# Side-chain replacements in a nanobody against a cyanobacterial response regulator

The target is a response regulator from Cyanobacteriota, possibly a single domain of it: MQQILIAEDEPRITAFVEKGLRKFGYDTTIANNGYEALQFAQTRPFDVILLDLGLPGKDGWFVLDEIRRLKQQALVIIVTARDGESDRAESMRRGASDYITKPFRFSDLLACIQVHLSHRV

The starting nanobody is: EVQLVESGGGLVQPGGSLTLSCAASGSTSGIIFMAWYRQAPGKKRELVAGITTSGRKMYMDSVKGRFTISRDNAKNSVYLQMNSLRAEDTAVYYCAALVLGPTVEMYWGQGTLVTVSS

Predicted starting complex, target first:
Amino acid sequence: MQQILIAEDEPRITAFVEKGLRKFGYDTTIANNGYEALQFAQTRPFDVILLDLGLPGKDGWFVLDEIRRLKQQALVIIVTARDGESDRAESMRRGASDYITKPFRFSDLLACIQVHLSHRV
Amino acid sequence: EVQLVESGGGLVQPGGSLTLSCAASGSTSGIIFMAWYRQAPGKKRELVAGITTSGRKMYMDSVKGRFTISRDNAKNSVYLQMNSLRAEDTAVYYCAALVLGPTVEMYWGQGTLVTVSS
């Protein structure tokens, strides 16, 4: 069962995403702040990390950099309310695999995950 | 069930252009993603370009700036505009649709051959 870290502090979004992903056979872990996200990423591997750049406690850019420094091989998909093209380009330069702006449909998130996972082989 | 029909393949000279089309029919309400994949002889099938329900596009690196994917939601169709074609673009191009049902399933067209040769 593939493992997804949901690094997001908004409870309605985490519940929405977790419920949908579990329905389609993913195992989910929720981190509500940057410290929790890094702790989980340090302790075990994930197939996908969904990272909100607006996480409390740590700058989202710092979290992204640290996830990549930890040699975590997960696909990192940014899911955030920030919609600037420079933020999108910068996240890709820092090792994100994709960038989804809020609000989003669950089906768009699911498609993004499925396509990127199929590419990793 | 979804049926995918590709068209637009053919022979073209290096530097030329082609437009591929793919029409989806059947139970299309569950489609969440459409894409073009390609397979050259002896190689693995690889994603060329894809488009999500929100209209987000993705491209393999070697085609960025040369290929453009687009979608007509009313017709459940996707198009791949291929410009500045190179010999290494020669492959069978497959339309694919990711469909959300009781499980997530990928459906494939039969493919259309693109040959780039002098």

All structures here are computed, and every verdict on binding comes from prediction rather than measurement.

## Round 1: p.Ile32Val and p.Ser54His

Combining p.Ile32Val in CDR1 with p.Ser54His in CDR2 ranks far worse than the starting design, which remains the template for further replacements. In the template, Ile32 rests against the target's helical Ser107 and Ala111, and Ser54 hydrogen-bonds to target Asp108. The variant cannot be placed reliably, so the effects of shortening one side chain and enlarging the other stay unresolved.

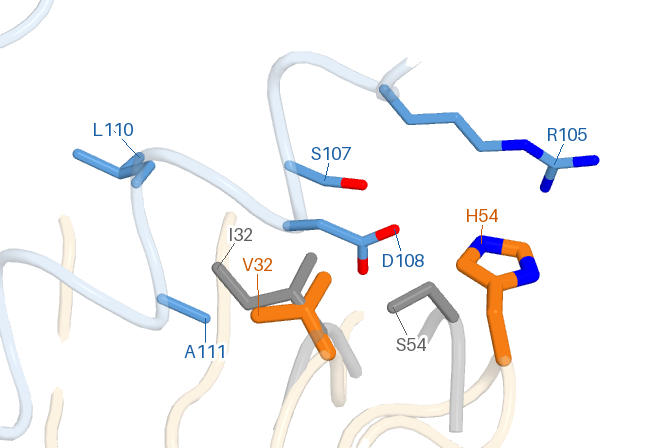
The p.Ile32Val and p.Ser54His sites near target Ser107, Asp108 and Ala111, with old side chains gray, new ones orange and target residues blue. Here and below, any dashes link polar atoms that lie close in one sampled model; the text counts only contacts that most of the models share.

## Round 2: p.Ile32Ala and p.Arg56Tyr

The calculation strongly disfavors p.Ile32Ala paired with the CDR2 replacement p.Arg56Tyr. Alanine removes most of the nonpolar surface of Ile32, while tyrosine cannot reproduce the salt bridge from Arg56 to target Asp98. No dependable model of the complex emerges, and neither change can be blamed individually.

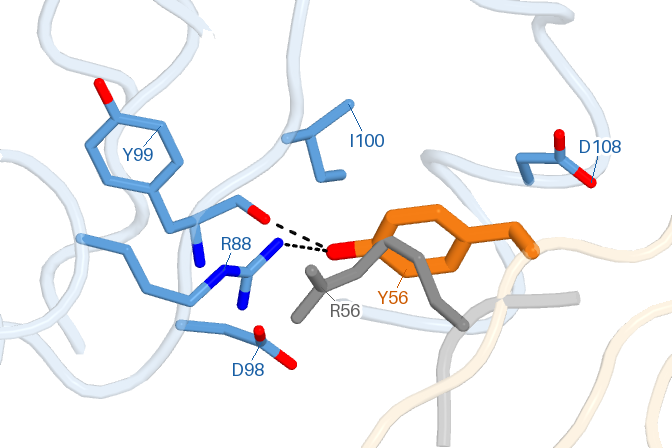
The p.Arg56Tyr site with target Arg88, Asp98 and Ile100.

## Round 3: p.Arg56Phe

On its own, p.Arg56Phe ranks better and enters the template. Arginine pairs with target Asp98 but also lies near the positively charged target Arg88. Phenylalanine instead meets Ile100 on a target strand, suggesting that nonpolar contact and relief from repulsion outweigh the salt bridge. Elsewhere, binder Thr52 gains a hydrogen bond to target Asp108, while Ile32 and Val104 lose contact with target Ala111 and Leu110, respectively.

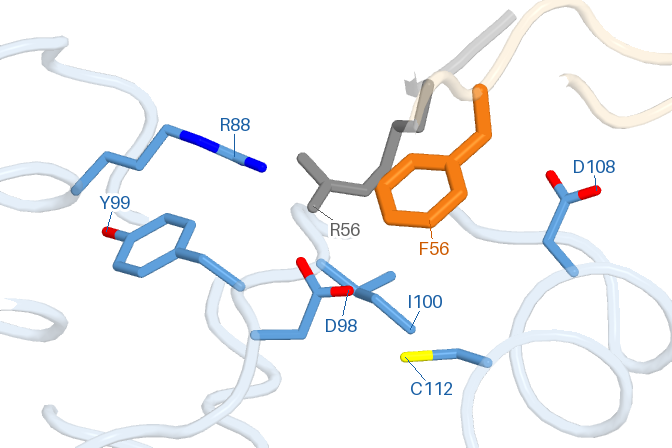
The p.Arg56Phe site among target Arg88, Asp98, Ile100 and Cys112.

## Round 4: p.Thr53Gln and p.Ser54Trp

With p.Thr53Gln and p.Ser54Trp in CDR2, the design comes out behind in the prediction. Thr53 has no stable partner, and glutamine only grazes target Ser107 and Asp108. Tryptophan keeps serine's contact with target Arg105 but hydrogen-bonds to Ser107 instead of Asp108. Giving up a charged acceptor may be costly, although the pair does not isolate that effect.

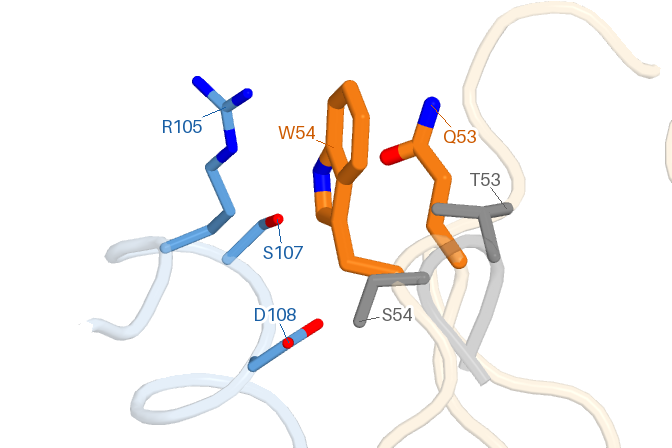
Replacements p.Thr53Gln and p.Ser54Trp beside target Arg105, Ser107 and Asp108.

## Round 5: p.Phe33Trp

The CDR1 replacement p.Phe33Trp ranks far worse than the template. Both rings lie against Ala111 and Val115 on the target helix, and binder Ile32 even regains its Ala111 contact. The contacts do not explain the decline; the larger ring may simply be harder to accommodate.

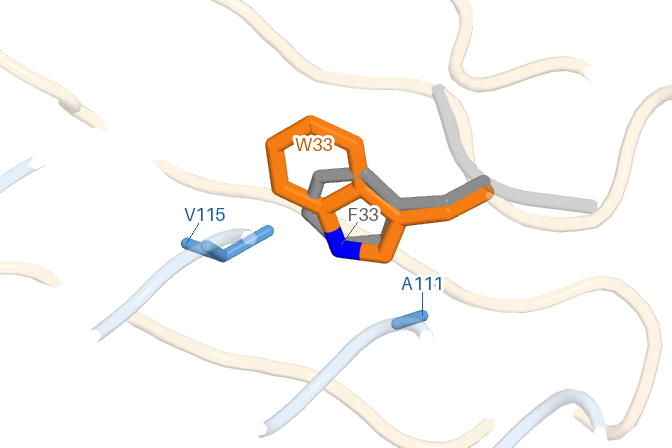
The p.Phe33Trp site facing target Ala111 and Val115.

## Round 6: p.Ser54Arg and p.Phe56His

Together, p.Ser54Arg and p.Phe56His fall far behind in the prediction. Arg54 hydrogen-bonds to the backbone of target Pro103 and touches Arg105 and Asp108, but lacks serine's bond to Asp108. His56 leaves target Ile100 for a hydrogen bond with Asp98. The new polar contacts appear to be poor compensation, though each replacement's share is unknown.

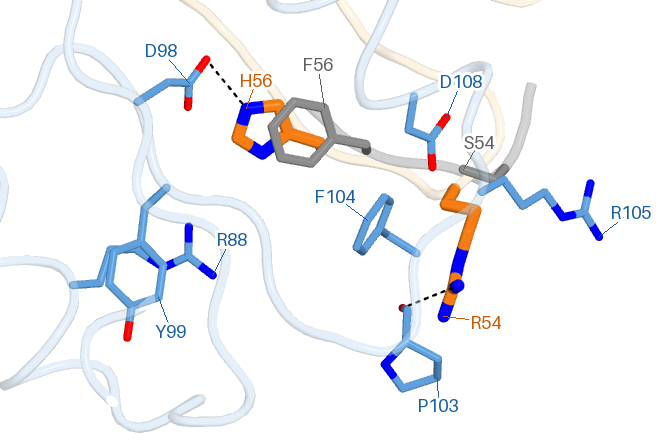
Replacements p.Ser54Arg and p.Phe56His with target Asp98, Pro103, Arg105 and Asp108.

## Round 7: p.Met58Ile

In CDR2, p.Met58Ile is disfavored by the calculation. Methionine spans Cys112 and Val115 on the target helix, whereas isoleucine reaches only Val115. A shorter, branched side chain seems less able to cover this nonpolar patch.

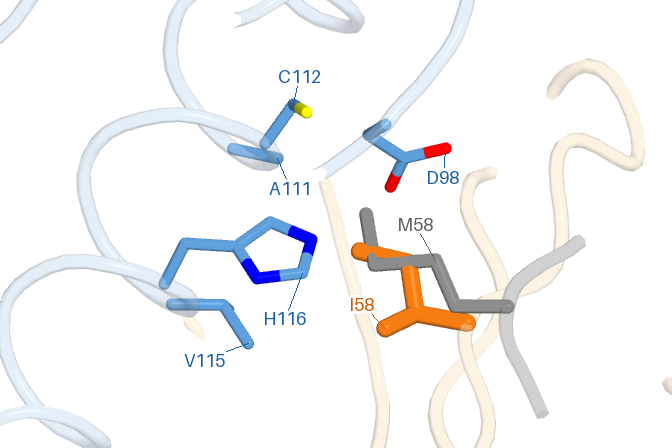
The p.Met58Ile site near target Cys112 and Val115.

## Round 8: p.Phe33Ile

The variant carrying p.Phe33Ile ranks far worse. The ring that touches target Ala111 and Val115 is gone, and the nanobody's position becomes too uncertain to assign new contacts. Isoleucine is also hydrophobic, so its shape, branched close to the backbone, may be the difficulty.

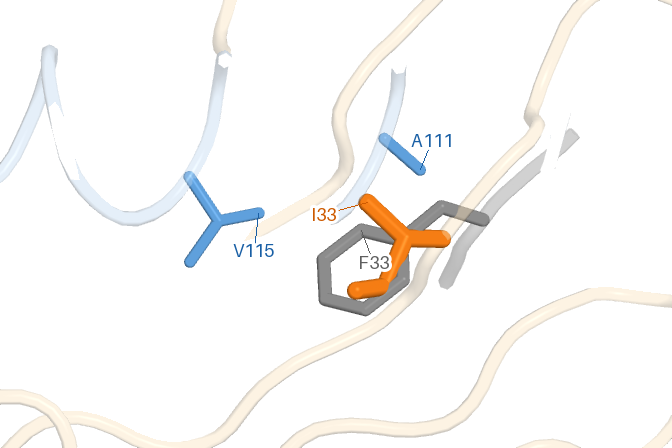
The p.Phe33Ile site with target Ala111 and Val115.

## Round 9: p.Phe33Ala

The calculation strongly favors p.Phe33Ala, which joins p.Arg56Phe in the template. Alanine gives up target Val115 and only brushes Ala111, but the nanobody framework gains contacts. Its Tyr37 hydrogen-bonds to the backbone of target Val115, and its Leu47 settles against target Val115 and His116. A methyl group plausibly lets the helix approach the framework in a way that phenylalanine, tryptophan and isoleucine do not.

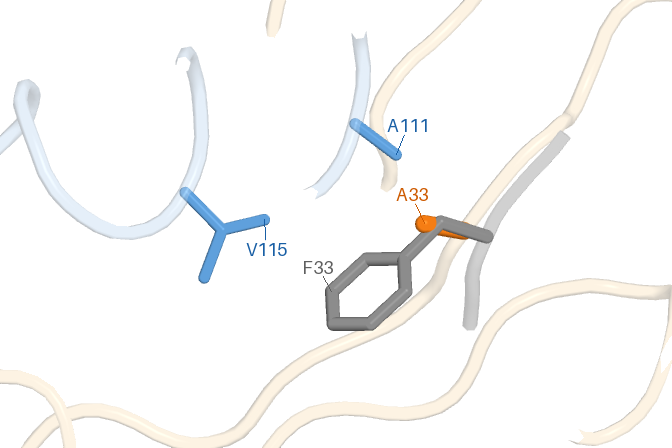
The p.Phe33Ala site opposite target Ala111 and Val115.

## Round 10: p.Phe56Met

The ranking is essentially unchanged by p.Phe56Met, and the template keeps phenylalanine. Phe56 now touches target Tyr99, Ile100 and Cys112; methionine touches Ile100 and Asp108, while binder Lys64 gains a salt bridge to target Glu85. The shared nonpolar contact with Ile100 may account for the tie.

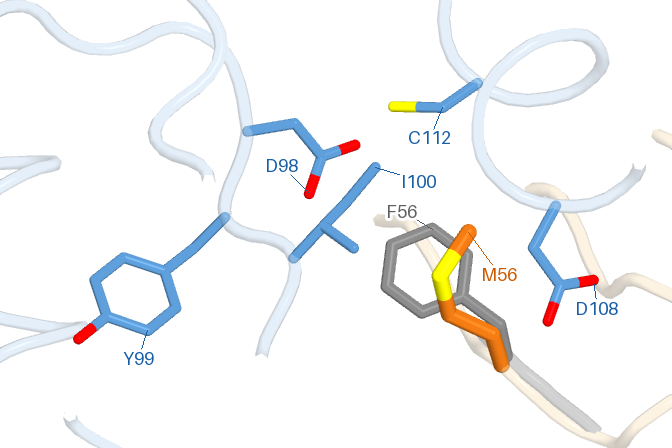
The p.Phe56Met site among target Tyr99, Ile100, Asp108 and Cys112.

## Round 11: p.Met58Trp

With p.Met58Trp, the design comes out far behind in the prediction. Tryptophan retains target Cys112 and Val115, adds Ala111 and hydrogen-bonds to Asp98, which methionine merely touches. However, binder Phe56 loses target Cys112, hinting that the bulky indole crowds its neighbor despite making more contacts itself.

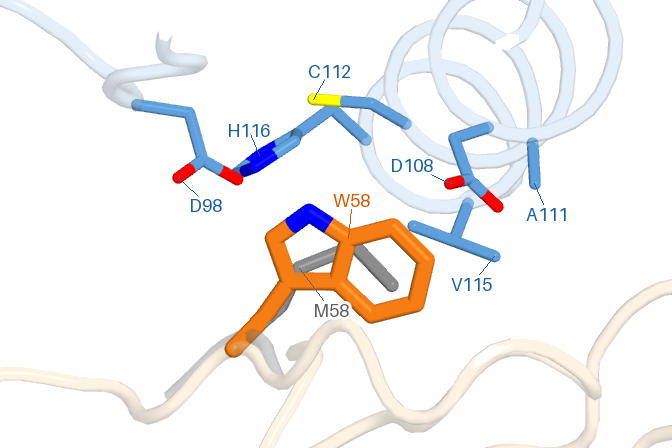
The p.Met58Trp site with target Asp98, Ala111, Cys112 and Val115.

## Round 12: p.Phe56Lys and p.Thr103Gly

Pairing p.Phe56Lys with p.Thr103Gly in CDR3 ranks worse. Lysine keeps target Ile100 and forms a salt bridge with Asp98, but loses Tyr99 and Cys112 and brings positive charge back near Arg88. Binder position 103 only skims target Phe24 with either residue. The resemblance to Arg56 makes lysine the likelier cause, although glycine could also loosen the loop.

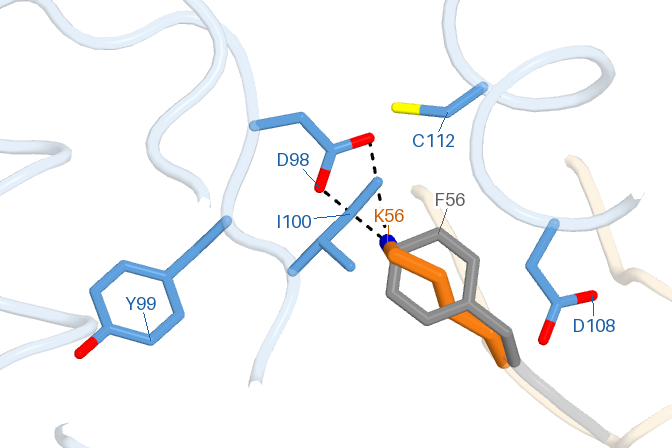
The p.Phe56Lys site beside target Asp98, Tyr99, Ile100 and Cys112.

## Round 13: p.Leu100Val and p.Val104Ala

The CDR3 replacements p.Leu100Val and p.Val104Ala come out ahead in the prediction, and both pass into the template. Val100 preserves leucine's contact with target Phe24. Val104 lies against target Phe24, Leu110 and Gln114, whereas alanine only lightly meets Phe24 and Gln114. Binder Met106 gains contact with target Ser118, so the slimmer loop may seat differently, an effect attributable only to the pair.

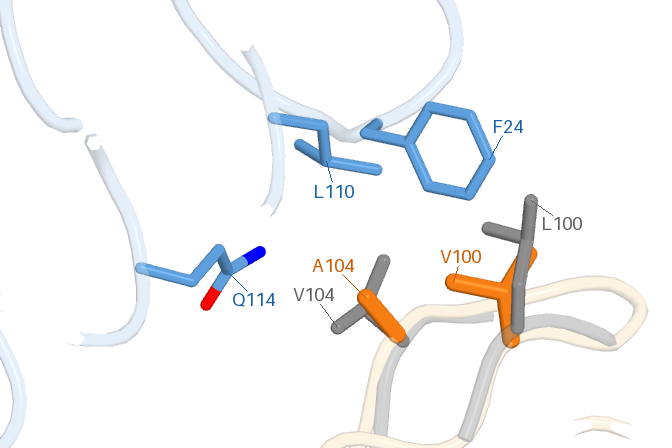
Replacements p.Leu100Val and p.Val104Ala near target Phe24, Leu110 and Gln114.

## Round 14: p.Ser54Tyr and p.Val100Tyr

The calculation disfavors p.Ser54Tyr combined with p.Val100Tyr. Tyr54 still touches target Arg105 but lacks the hydrogen bond to Asp108, while Tyr100 reaches target Leu110 as well as Phe24. Binder Ile32 and Met106 lose target Ala111 and Ser118, respectively. Either ring, or both, may be shifting the interface.

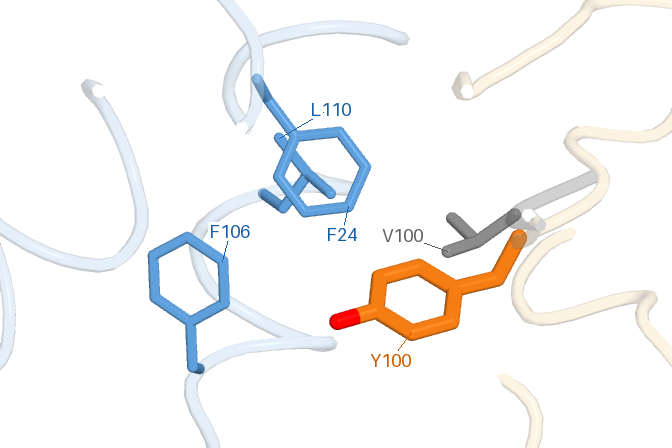
The p.Val100Tyr site with target Phe24, Phe106 and Leu110.

## Round 15: p.Met58Leu

Introducing p.Met58Leu makes the design rank far worse. Leucine holds target Cys112 but loses Val115, the reverse of isoleucine. Since the three side chains are similar in size, methionine's advantage probably lies in a flexible, unbranched chain that reaches both without tryptophan's bulk.

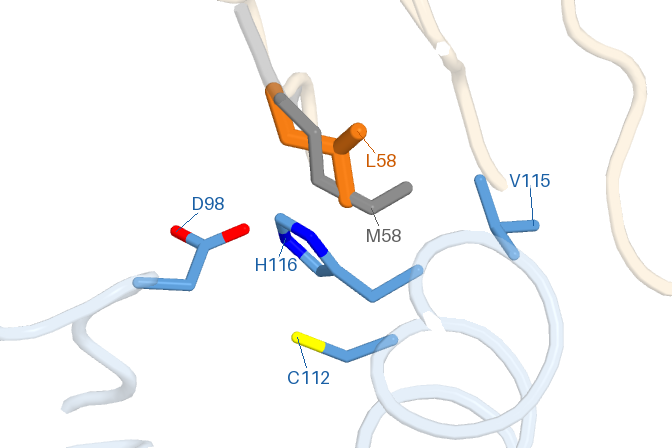
The p.Met58Leu site facing target Cys112 and Val115.

## Round 16: p.Leu98Thr

In CDR3, p.Leu98Thr is strongly disfavored by the calculation. Leucine covers target Ala111 and Gln114, while the shorter, more polar threonine keeps only Gln114. Binder Ala35 gains contact with target Val115, but Met106 loses target Ser118. Nonpolar reach toward Ala111 seems important here.

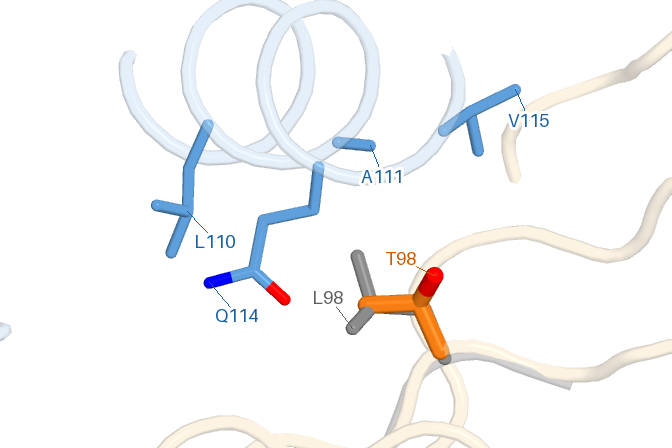
The p.Leu98Thr site beside target Ala111, Gln114 and Val115.

## The design with p.Phe33Ala, p.Arg56Phe, p.Leu100Val and p.Val104Ala

The template from round 13 is the best of the series, ranking far better than the start with a confidently predicted interface.

Its sequence is: EVQLVESGGGLVQPGGSLTLSCAASGSTSGIIAMAWYRQAPGKKRELVAGITTSGFKMYMDSVKGRFTISRDNAKNSVYLQMNSLRAEDTAVYYCAALVVGPTAEMYWGQGTLVTVSS

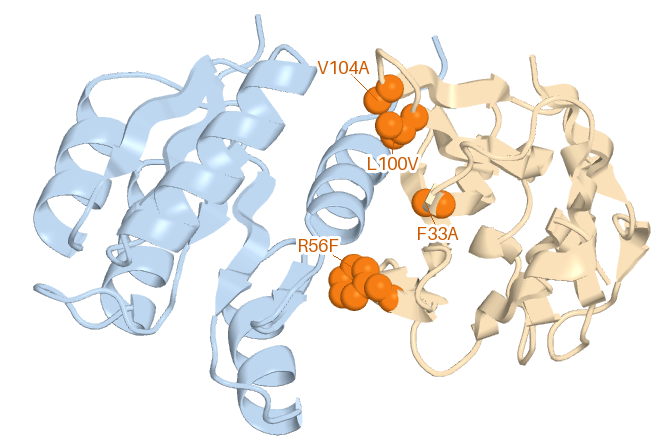
The whole final complex, with the target pale blue, the nanobody pale orange and side chains that differ from the start as orange spheres.

## What this target wants from a binder

The predictions favor a close, largely nonpolar fit along the target helix from Ser107 to His116. On the binder, Ile32 and Leu98 cover target Ala111, and a flexible Met58 spans target Cys112 and Val115. Alanine is preferred at binder position 33, apparently making room for framework Tyr37 and Leu47 to engage the same helix.

Around this core, the favored designs offer small hydroxyl side chains, Thr52 and Ser54, to target Asp108, and an uncharged, hydrophobic phenylalanine or methionine at position 56 to target Ile100. They carry the compact pair Val100 and Ala104 near target Phe24, with Met106 and framework Trp108 against target Ser118.

The calculations argue against tryptophan or isoleucine at binder position 33, branching or bulk at 58, and threonine at 98. Shortening Ile32 or enlarging Ser54 also looks unfavorable, though both are tested only alongside other replacements. Positive charge at 56 appears best avoided, even though it offers a salt bridge.